The surface we are looking at belongs to a winged helix-turn-helix domain-containing protein from Streptosporangiaceae. It spans two helices and the loop between them, with a hydrophobic patch bordered by glutamates and arginines. Our binder, a nanobody, covers it with its CDR2 and CDR3 loops.

Here is the target: MREPWPFEKVAAAVIEGIDRGGYEPDEVLPSETEMMEEYGVAKKTVRAAVALLREQGWVCTVPTIGTFVASRDKWPTAS

And here is the starting nanobody: QVQLVESGGGSVQAGGSLRLSCAASGSTISSYDMAWFRQAPGKGREGVAVILASIRYADAVKGRFTISQDNAKNTLYLQMNSLKPEDTAMYYCAAIPKGLGFGRIPKEGLVDYWGQGTQVTVSS

The two are predicted to dock like this:
């Protein structure tokens, strides 16, 4: 049995993947459906996670294109 | 701490088949997203197949390779069919923390534990 992840944990996993170099600037995130499947979470949970990532500067959303990893200079850990 | 030990590598002629195994100890593989990577001479280590909520394959191996795991035996497998010379590489078993590989073939930076590798050589 696996507990459903809260949106904060989903966001933390994405951030860790970015920090480890698993995802580069301008790389497109998986679709909402793909994230729902991978984490076993509802659509609103995925949307909340992506909203948090966007608010913090990790990702950008371009209408009709998708959500992608932001430039390094926008990341909250940039100095 | 997880230890991963690959086996099953070897030399085969093009068109042949090999089955790689990865025996894990120190933790259960069901606690990770398990993957196979490979590294050809002079190249970086690249993801080949991964078991997430769904199974993903690199385009170069789709339809020819099959990843599977047996949680009871704590073992990961890679069945490689229709092998080509370009499949020649050192093959590595990899354990990735759950949730980091979402929906795609992982890059090596996501891996917590690597095996030692097993050589696969495919001659024409």
């Amino acid at each position: 049995m696996r507990e459903p992840w809260p949106f904060e944990k989903v966001a933390a996993a994405v951030i860790e993947g970015i920090d480890r170099g698993g995802y580069e600037p301008d790389e497109v995130l998986p679709s909402e459906t793909e994230m729902m499947e991978e984490y076993g979470v509802a659509k609103k949970t995925v949307r909340a996670a992506v909203a948090l990532l966007r608010e913090q500067g990790w990702v950008c959303t371009v209408p009709t294109i998708g959500t992608f990893v932001a430039s390094r200079d926008k990341w909250p850990t940039a100095s | 701490q997880v230890q991963l030990v690959e086996s099953g590598g070897g030399s085969v002629q093009a068109g042949g088949s090999l089955r790689l195994s990865c025996a894990a100890s120190g933790s259960t593989i069901s606690s990770y997203d398990m993957a196979w990577f490979r590294q050809a001479p002079g190249k970086g280590r690249e993801g080949v197949a991964v078991i997430l909520a769904s199974i993903r394959y690199a385009d170069a191996v789709k339809g020819r390779f099959t990843i599977s795991q047996d949680n009871a035996k704590n073992t990961l497998y890679l069945q490689m069919n229709s092998l080509k010379p370009e499949d020649t590489a050192m093959y590595y078993c990899a354990a990735i923390p759950k949730g980091l590989g979402f929906g795609r073939i992982p890059k090596e930076g996501l891996v917590d534990y690597w095996g030692q590798g097993t050589q696969v050589t495919v001659s024409s």

Every structure and every change in binding here comes from computation, with nothing measured at the bench. Numbering runs sequentially along each chain, without an antibody scheme. Each mutant is made from the current lead, the best design so far, and mutations are always in the nanobody.

## Phe102 to Ser

On this prediction, Phe102 to Ser would make little difference to binding. The CDR3 phenylalanine lies against the target's Val14, Tyr23, Pro30 and Tyr39, while serine keeps only Tyr23. The nanobody's Ala53 picks up the target's Glu37, but the contacts don't really explain why losing the ring costs so little. We keep phenylalanine.

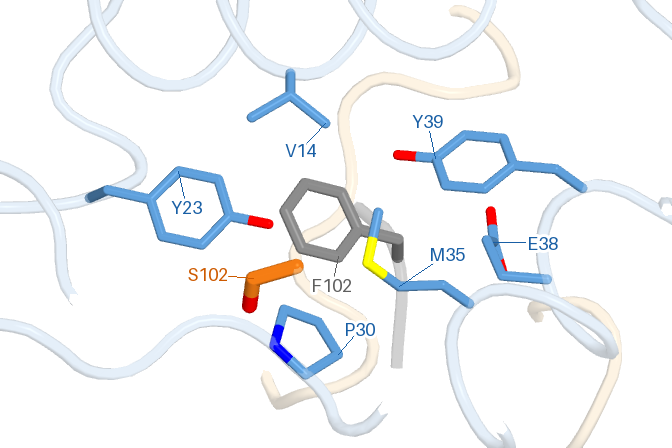
Phe102 to Ser, with the old side chain gray, the new one orange, and target residues including Val14, Tyr23, Pro30 and Tyr39 blue. Dashes in these pictures mark polar contacts in a single prediction; the text follows the consensus of the predictions, so the two can differ.

## Leu110 to Asp

After Leu110 to Asp, the modelled nanobody likely binds more loosely. This CDR3 leucine rests on the target's Gly17, Arg20 and Gly22, and its backbone hydrogen-bonds to Arg20. With aspartate, no reliable bound arrangement emerges. Glycines leave a flat surface that presumably suits a greasy side chain better than a carboxylate, so leucine stays.

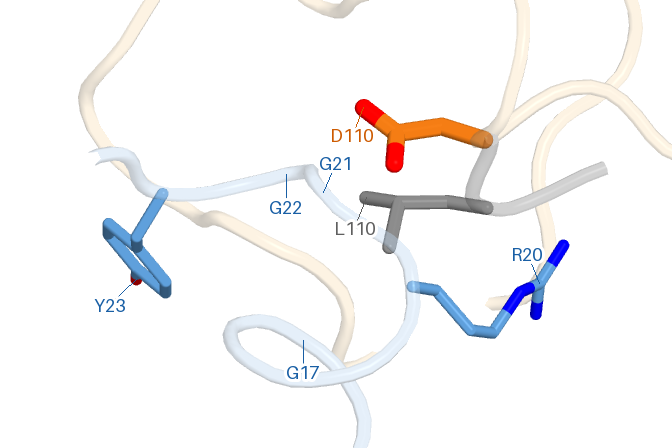
Leu110 to Asp beside the target's Gly17, Arg20 and Gly22.

## Arg104 to Asn

Relative to the current lead, Arg104 to Asn is predicted to be neutral. Arginine reaches from CDR3 to the target's Tyr23 and Pro30, forms a salt bridge with Glu27 and hydrogen-bonds to the Val28 backbone. Asparagine holds none of these steadily, and neighboring contacts shuffle. Those interactions look impressive but appear dispensable. With nothing gained, we retain arginine.

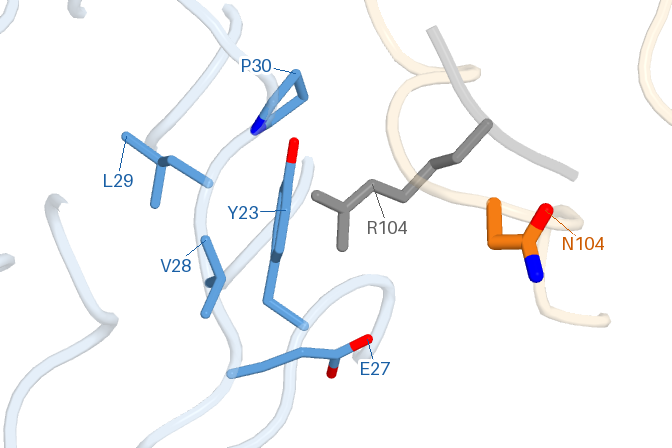
Arg104 to Asn near the target's Tyr23, Glu27, Val28 and Pro30.

## Asp112 to Gly

For Asp112 to Gly, the model reports impaired binding. Aspartate, late in CDR3, forms a salt bridge with the target's Arg20. Glycine removes that charge and loosens the backbone, and the nanobody's placement becomes uncertain. Either effect could be responsible, and we keep aspartate.

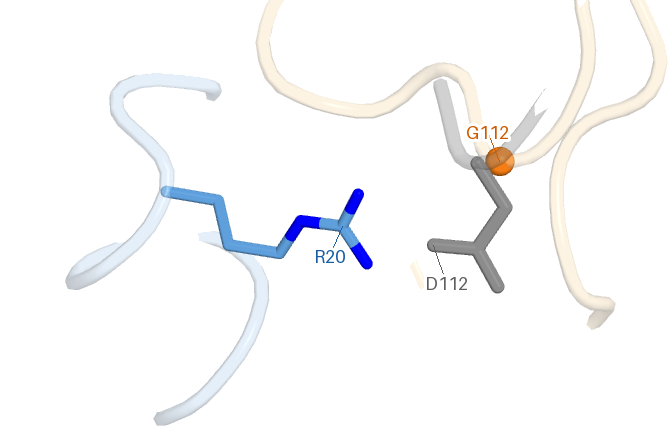
Asp112 to Gly with the target's Arg20.

## Gly109 to Trp

Gly109 to Trp is expected to weaken the complex. This CDR3 glycine only grazes the target's Arg20, and the tryptophan mutant finds no convincing way to dock. Its large, rigid ring may be hard to accommodate here. The current lead stands.

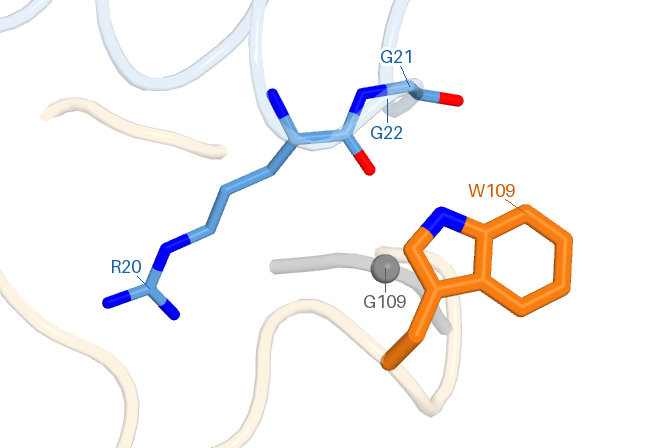
Gly109 to Trp beside the target's Arg20, Gly21 and Gly22.

## Asp112 to Glu

On this prediction, Asp112 to Glu would make binding weaker. Glutamate keeps the charge that pairs with the target's Arg20, yet the model cannot settle on a complex. Taken with the glycine mutant, this suggests that aspartate's exact reach matters, for the salt bridge or for the loop's shape. Aspartate stays.

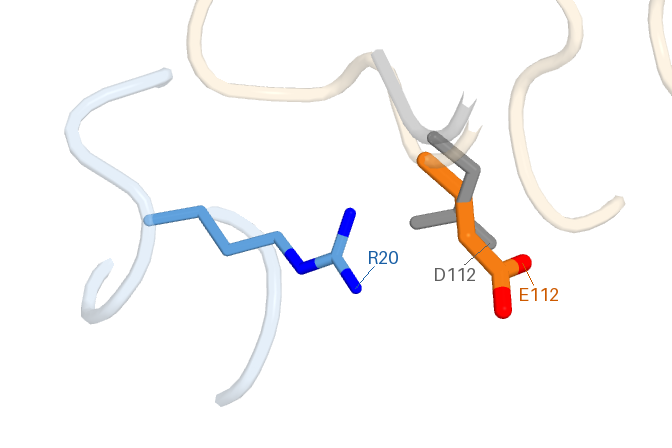
Asp112 to Glu with the target's Arg20.

## Gly99 to Pro

After Gly99 to Pro, we expect looser binding. The backbone of this CDR3 glycine hydrogen-bonds to the target's Tyr39, whereas proline yields no dependable complex. Proline adds bulk, restricts the backbone and lacks an amide hydrogen, any of which might disturb so close an approach. We keep glycine.

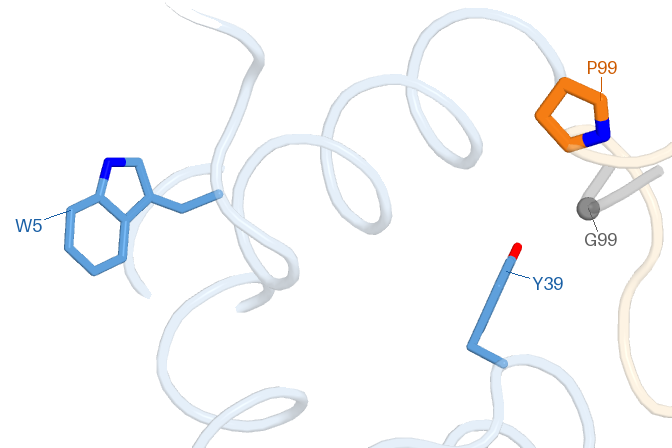
Gly99 to Pro near the target's Trp5 and Tyr39.

## Ser54 to Arg

Ser54 to Arg is predicted to benefit binding. Serine, in CDR2, hardly reaches the target's Glu38, while arginine forms a salt bridge with Glu37 on the same acidic helix. The gain plausibly comes from a side chain long enough to engage that residue. This mutant becomes the current lead.

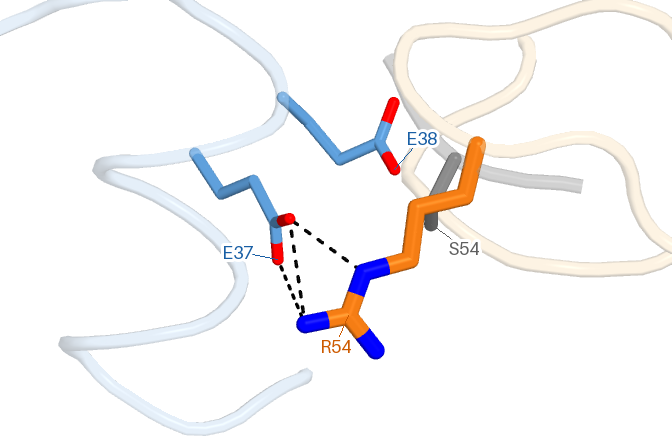
Ser54 to Arg beside the target's Glu37 and Glu38.

## Leu100 to Phe

The model's verdict on Leu100 to Phe is impaired binding. Both side chains extend from CDR3 onto the target's Ala13, Glu16 and Arg20, so the contacts don't explain the loss. Perhaps leucine fits the helix face better than a flat ring does. Leucine stays.

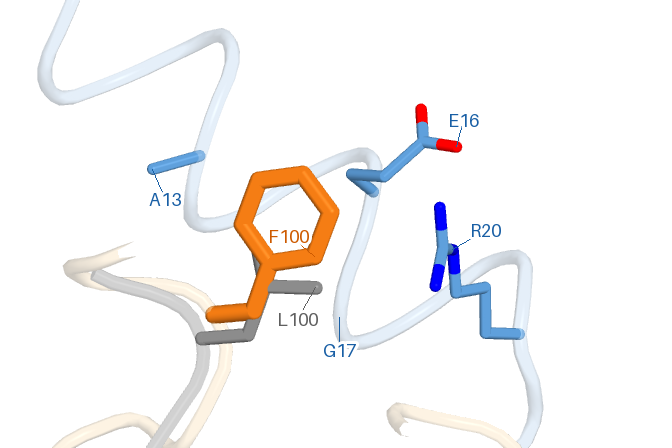
Leu100 to Phe against the target's Ala13, Glu16 and Arg20.

## Lys98 to Asn and Phe102 to Met

Together, Lys98 to Asn and Phe102 to Met are expected to strengthen the complex. Lysine only brushes the target's Trp5, and in the starting design its positive charge sits near the target's Arg2. Neutral asparagine nestles against both. Flexible methionine keeps the target's Val14, Tyr23 and Pro30, trading Met35 and Tyr39 for Leu29.

Nearby, the nanobody's Leu100 gains the target's Gly17, and its Arg104 gains Pro30. Less repulsion or better packing could be at work, but we cannot divide the credit. Both CDR3 mutations go forward.

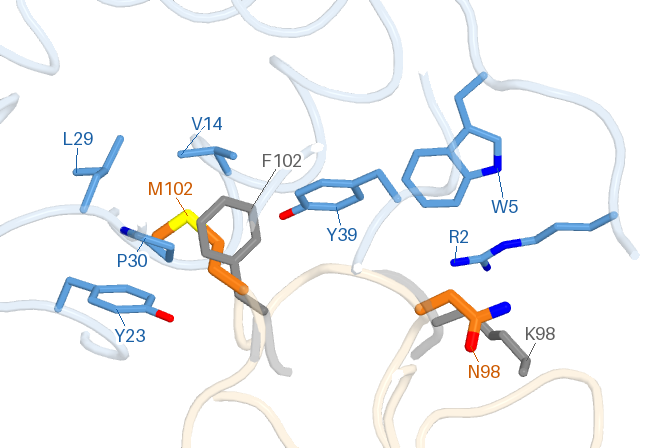
Lys98 to Asn and Phe102 to Met among the target's Arg2, Trp5, Val14, Tyr23, Leu29 and Pro30.

## Gly99 to Asp and Gly109 to Pro

On this prediction, Gly99 to Asp with Gly109 to Pro would make binding far weaker. The first glycine hydrogen-bonds to the target's Tyr39, the second skims Arg20, and the double mutant has no credible docked position. Crowding at 99 would fit the earlier proline result, though stiffening at 109 could also contribute. We take neither.

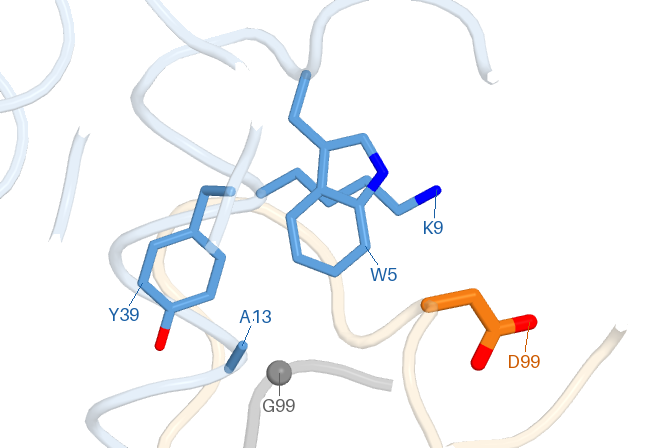
Gly99 to Asp, laid onto the earlier design's pose, near the target's Trp5, Ala13 and Tyr39.

## Asn98 to Trp

After Asn98 to Trp, the modelled nanobody likely binds as before. Tryptophan keeps the target's Arg2 and Trp5 and adds Tyr39, but the contacts just gained by the nanobody's Leu100 and Arg104 disappear. The changes may simply cancel. Asparagine remains in the current lead.

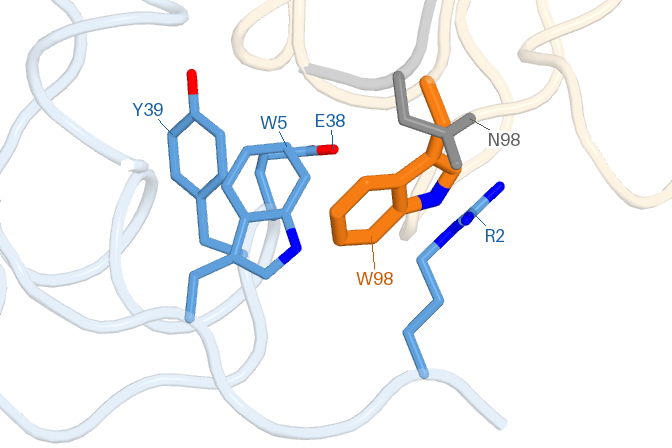
Asn98 to Trp near the target's Arg2, Trp5 and Tyr39.

## Gly109 to Ile

Against the current lead, Gly109 to Ile is predicted to be beneficial. Where glycine scarcely meets the target's Arg20, isoleucine packs against Arg20 and Gly21. Recalling tryptophan, we can infer room for a compact hydrophobic group at this helix end. The gain comes even though the nanobody's Arg104 lets go of the target's Tyr23 and Val28. We carry isoleucine forward.

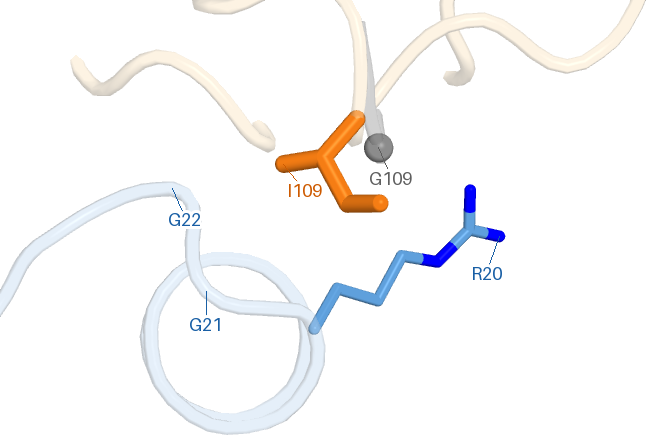
Gly109 to Ile beside the target's Arg20, Gly21 and Gly22.

## Arg54 to Tyr

For Arg54 to Tyr, the model reports improved binding. Arginine both lies against the target's Glu37 and pairs with its charge, while tyrosine keeps only the packing. So covering Glu37 seems to matter more than the salt bridge, which would compete with water.

Elsewhere, the nanobody's Leu100 swaps the target's Gly17 for Ala13, and its Leu52 loses Glu38. Tyrosine joins the current lead.

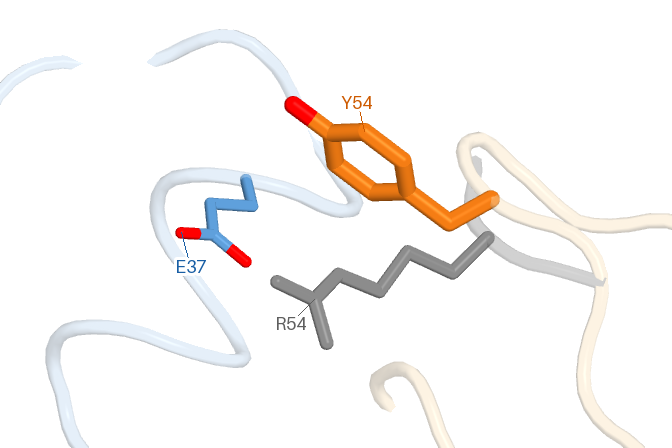
Arg54 to Tyr with the target's Glu37.

## Ala53 to His

Ala53 to His is expected to weaken the complex greatly. This CDR2 alanine tucks against the target's Arg2 and Glu38, with a backbone hydrogen bond to Glu38. Histidine touches Glu37 and Glu38 but loses Arg2 and that bond.

The effects reach CDR3, where Met102 loses the target's Ile18, Arg104 loses a salt bridge it has been making with Glu34, and Leu100 slips from Ala13 to Gly17. The larger side chain may be shifting the whole nanobody. We keep alanine.

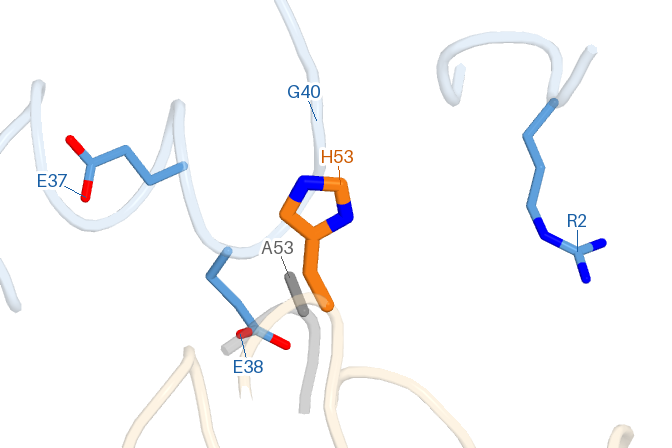
Ala53 to His among the target's Arg2, Glu37 and Glu38.

## Met102 to Ile and Leu110 to Gln

On this prediction, Met102 to Ile with Leu110 to Gln would make binding much weaker. Methionine now contacts the target's Val14, Ile18, Tyr23, Leu29, Pro30 and Met35, while leucine covers Arg20 and Gly22. The mutant cannot be placed with confidence. A polar residue at 110 echoes the aspartate result, but branched isoleucine may also fit poorly at 102. Neither is kept.

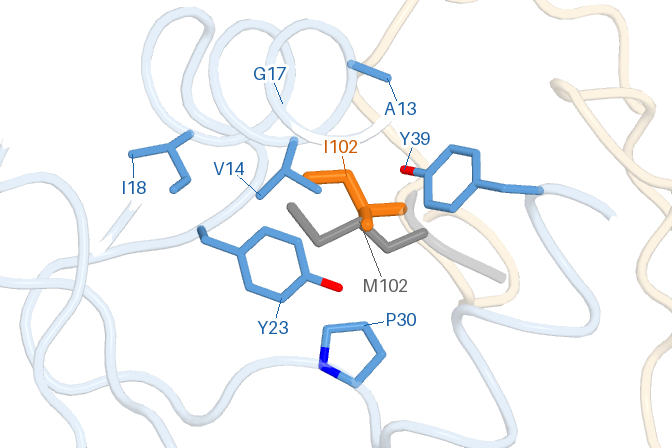
Met102 to Ile among the target's Val14, Ile18, Tyr23 and Pro30.

## Pro97 to Val

After Pro97 to Val, we expect far looser binding. Proline, early in CDR3, makes only glancing contact with the target's Arg20, yet valine leaves no well-defined complex. Direct contacts can't account for this, and proline may instead hold the loop in shape. It stays.

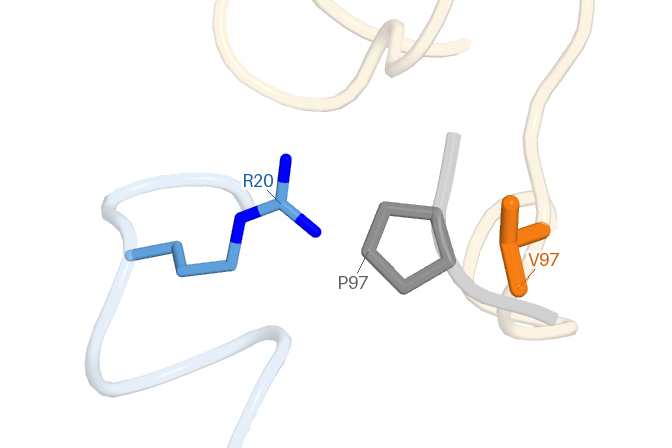
Pro97 to Val with the target's Arg20.

## Gly99 to Ile and Lys107 to Gly

Gly99 to Ile with Lys107 to Gly is predicted to be highly detrimental. Glycine supplies the backbone bond to the target's Tyr39, and the CDR3 lysine lies on Gly22 and forms a salt bridge with Glu27. No trustworthy arrangement survives the pair. Crowding at 99, the missing lysine or both could be responsible, and the current lead is unchanged.

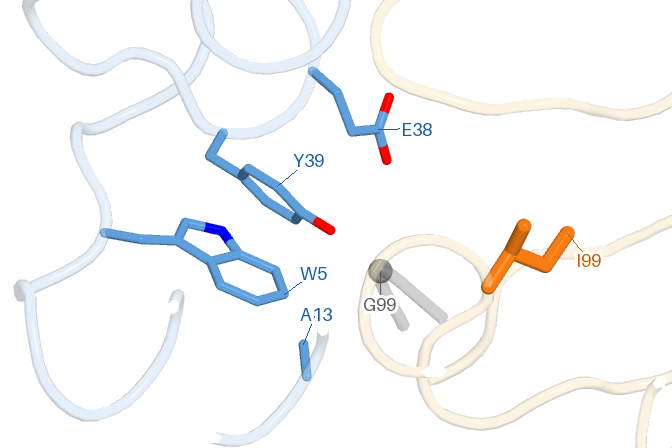
Gly99 to Ile, laid onto the earlier design's pose, near the target's Trp5, Ala13 and Tyr39.

## The resulting nanobody

The best design overall carries Ser54 to Tyr, Lys98 to Asn, Phe102 to Met and Gly109 to Ile. Its interface is modelled with confidence, and it is predicted to bind far better than the starting nanobody.

Here is its sequence: QVQLVESGGGSVQAGGSLRLSCAASGSTISSYDMAWFRQAPGKGREGVAVILAYIRYADAVKGRFTISQDNAKNTLYLQMNSLKPEDTAMYYCAAIPNGLGMGRIPKEILVDYWGQGTQVTVSS

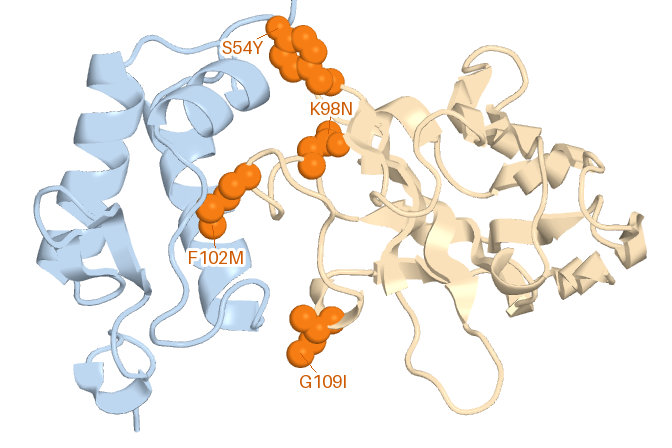
The whole final complex, with the target pale blue, the nanobody pale orange, and side chains that differ from the start as orange spheres.

## What this target wants

The predictions favor a CDR3 that lays moderately sized hydrophobic side chains along the target's first contact helix and the following loop: leucine at 100, isoleucine at 109 and leucine at 110. Aspartate at 112 pairs with the target's Arg20. Methionine at 102, in the hydrophobic patch, and asparagine at 98, beside the target's Trp5, are favored as a pair, though each position also tolerates a very different residue. Lys107 pairs with the target's Glu27 but is never tested alone, and Arg104 looks optional.

In CDR2, the predictions favor a small residue at 53, whose backbone can reach the target's Glu38, and tyrosine at 54 to cover Glu37. They argue against replacing the nanobody's Pro97, Gly99 or Asp112, against histidine at 53, phenylalanine at 100 or tryptophan at 109, and against aspartate, and possibly other polar residues, at 110. On this surface, a close fit appears to count for more than added bulk or another salt bridge.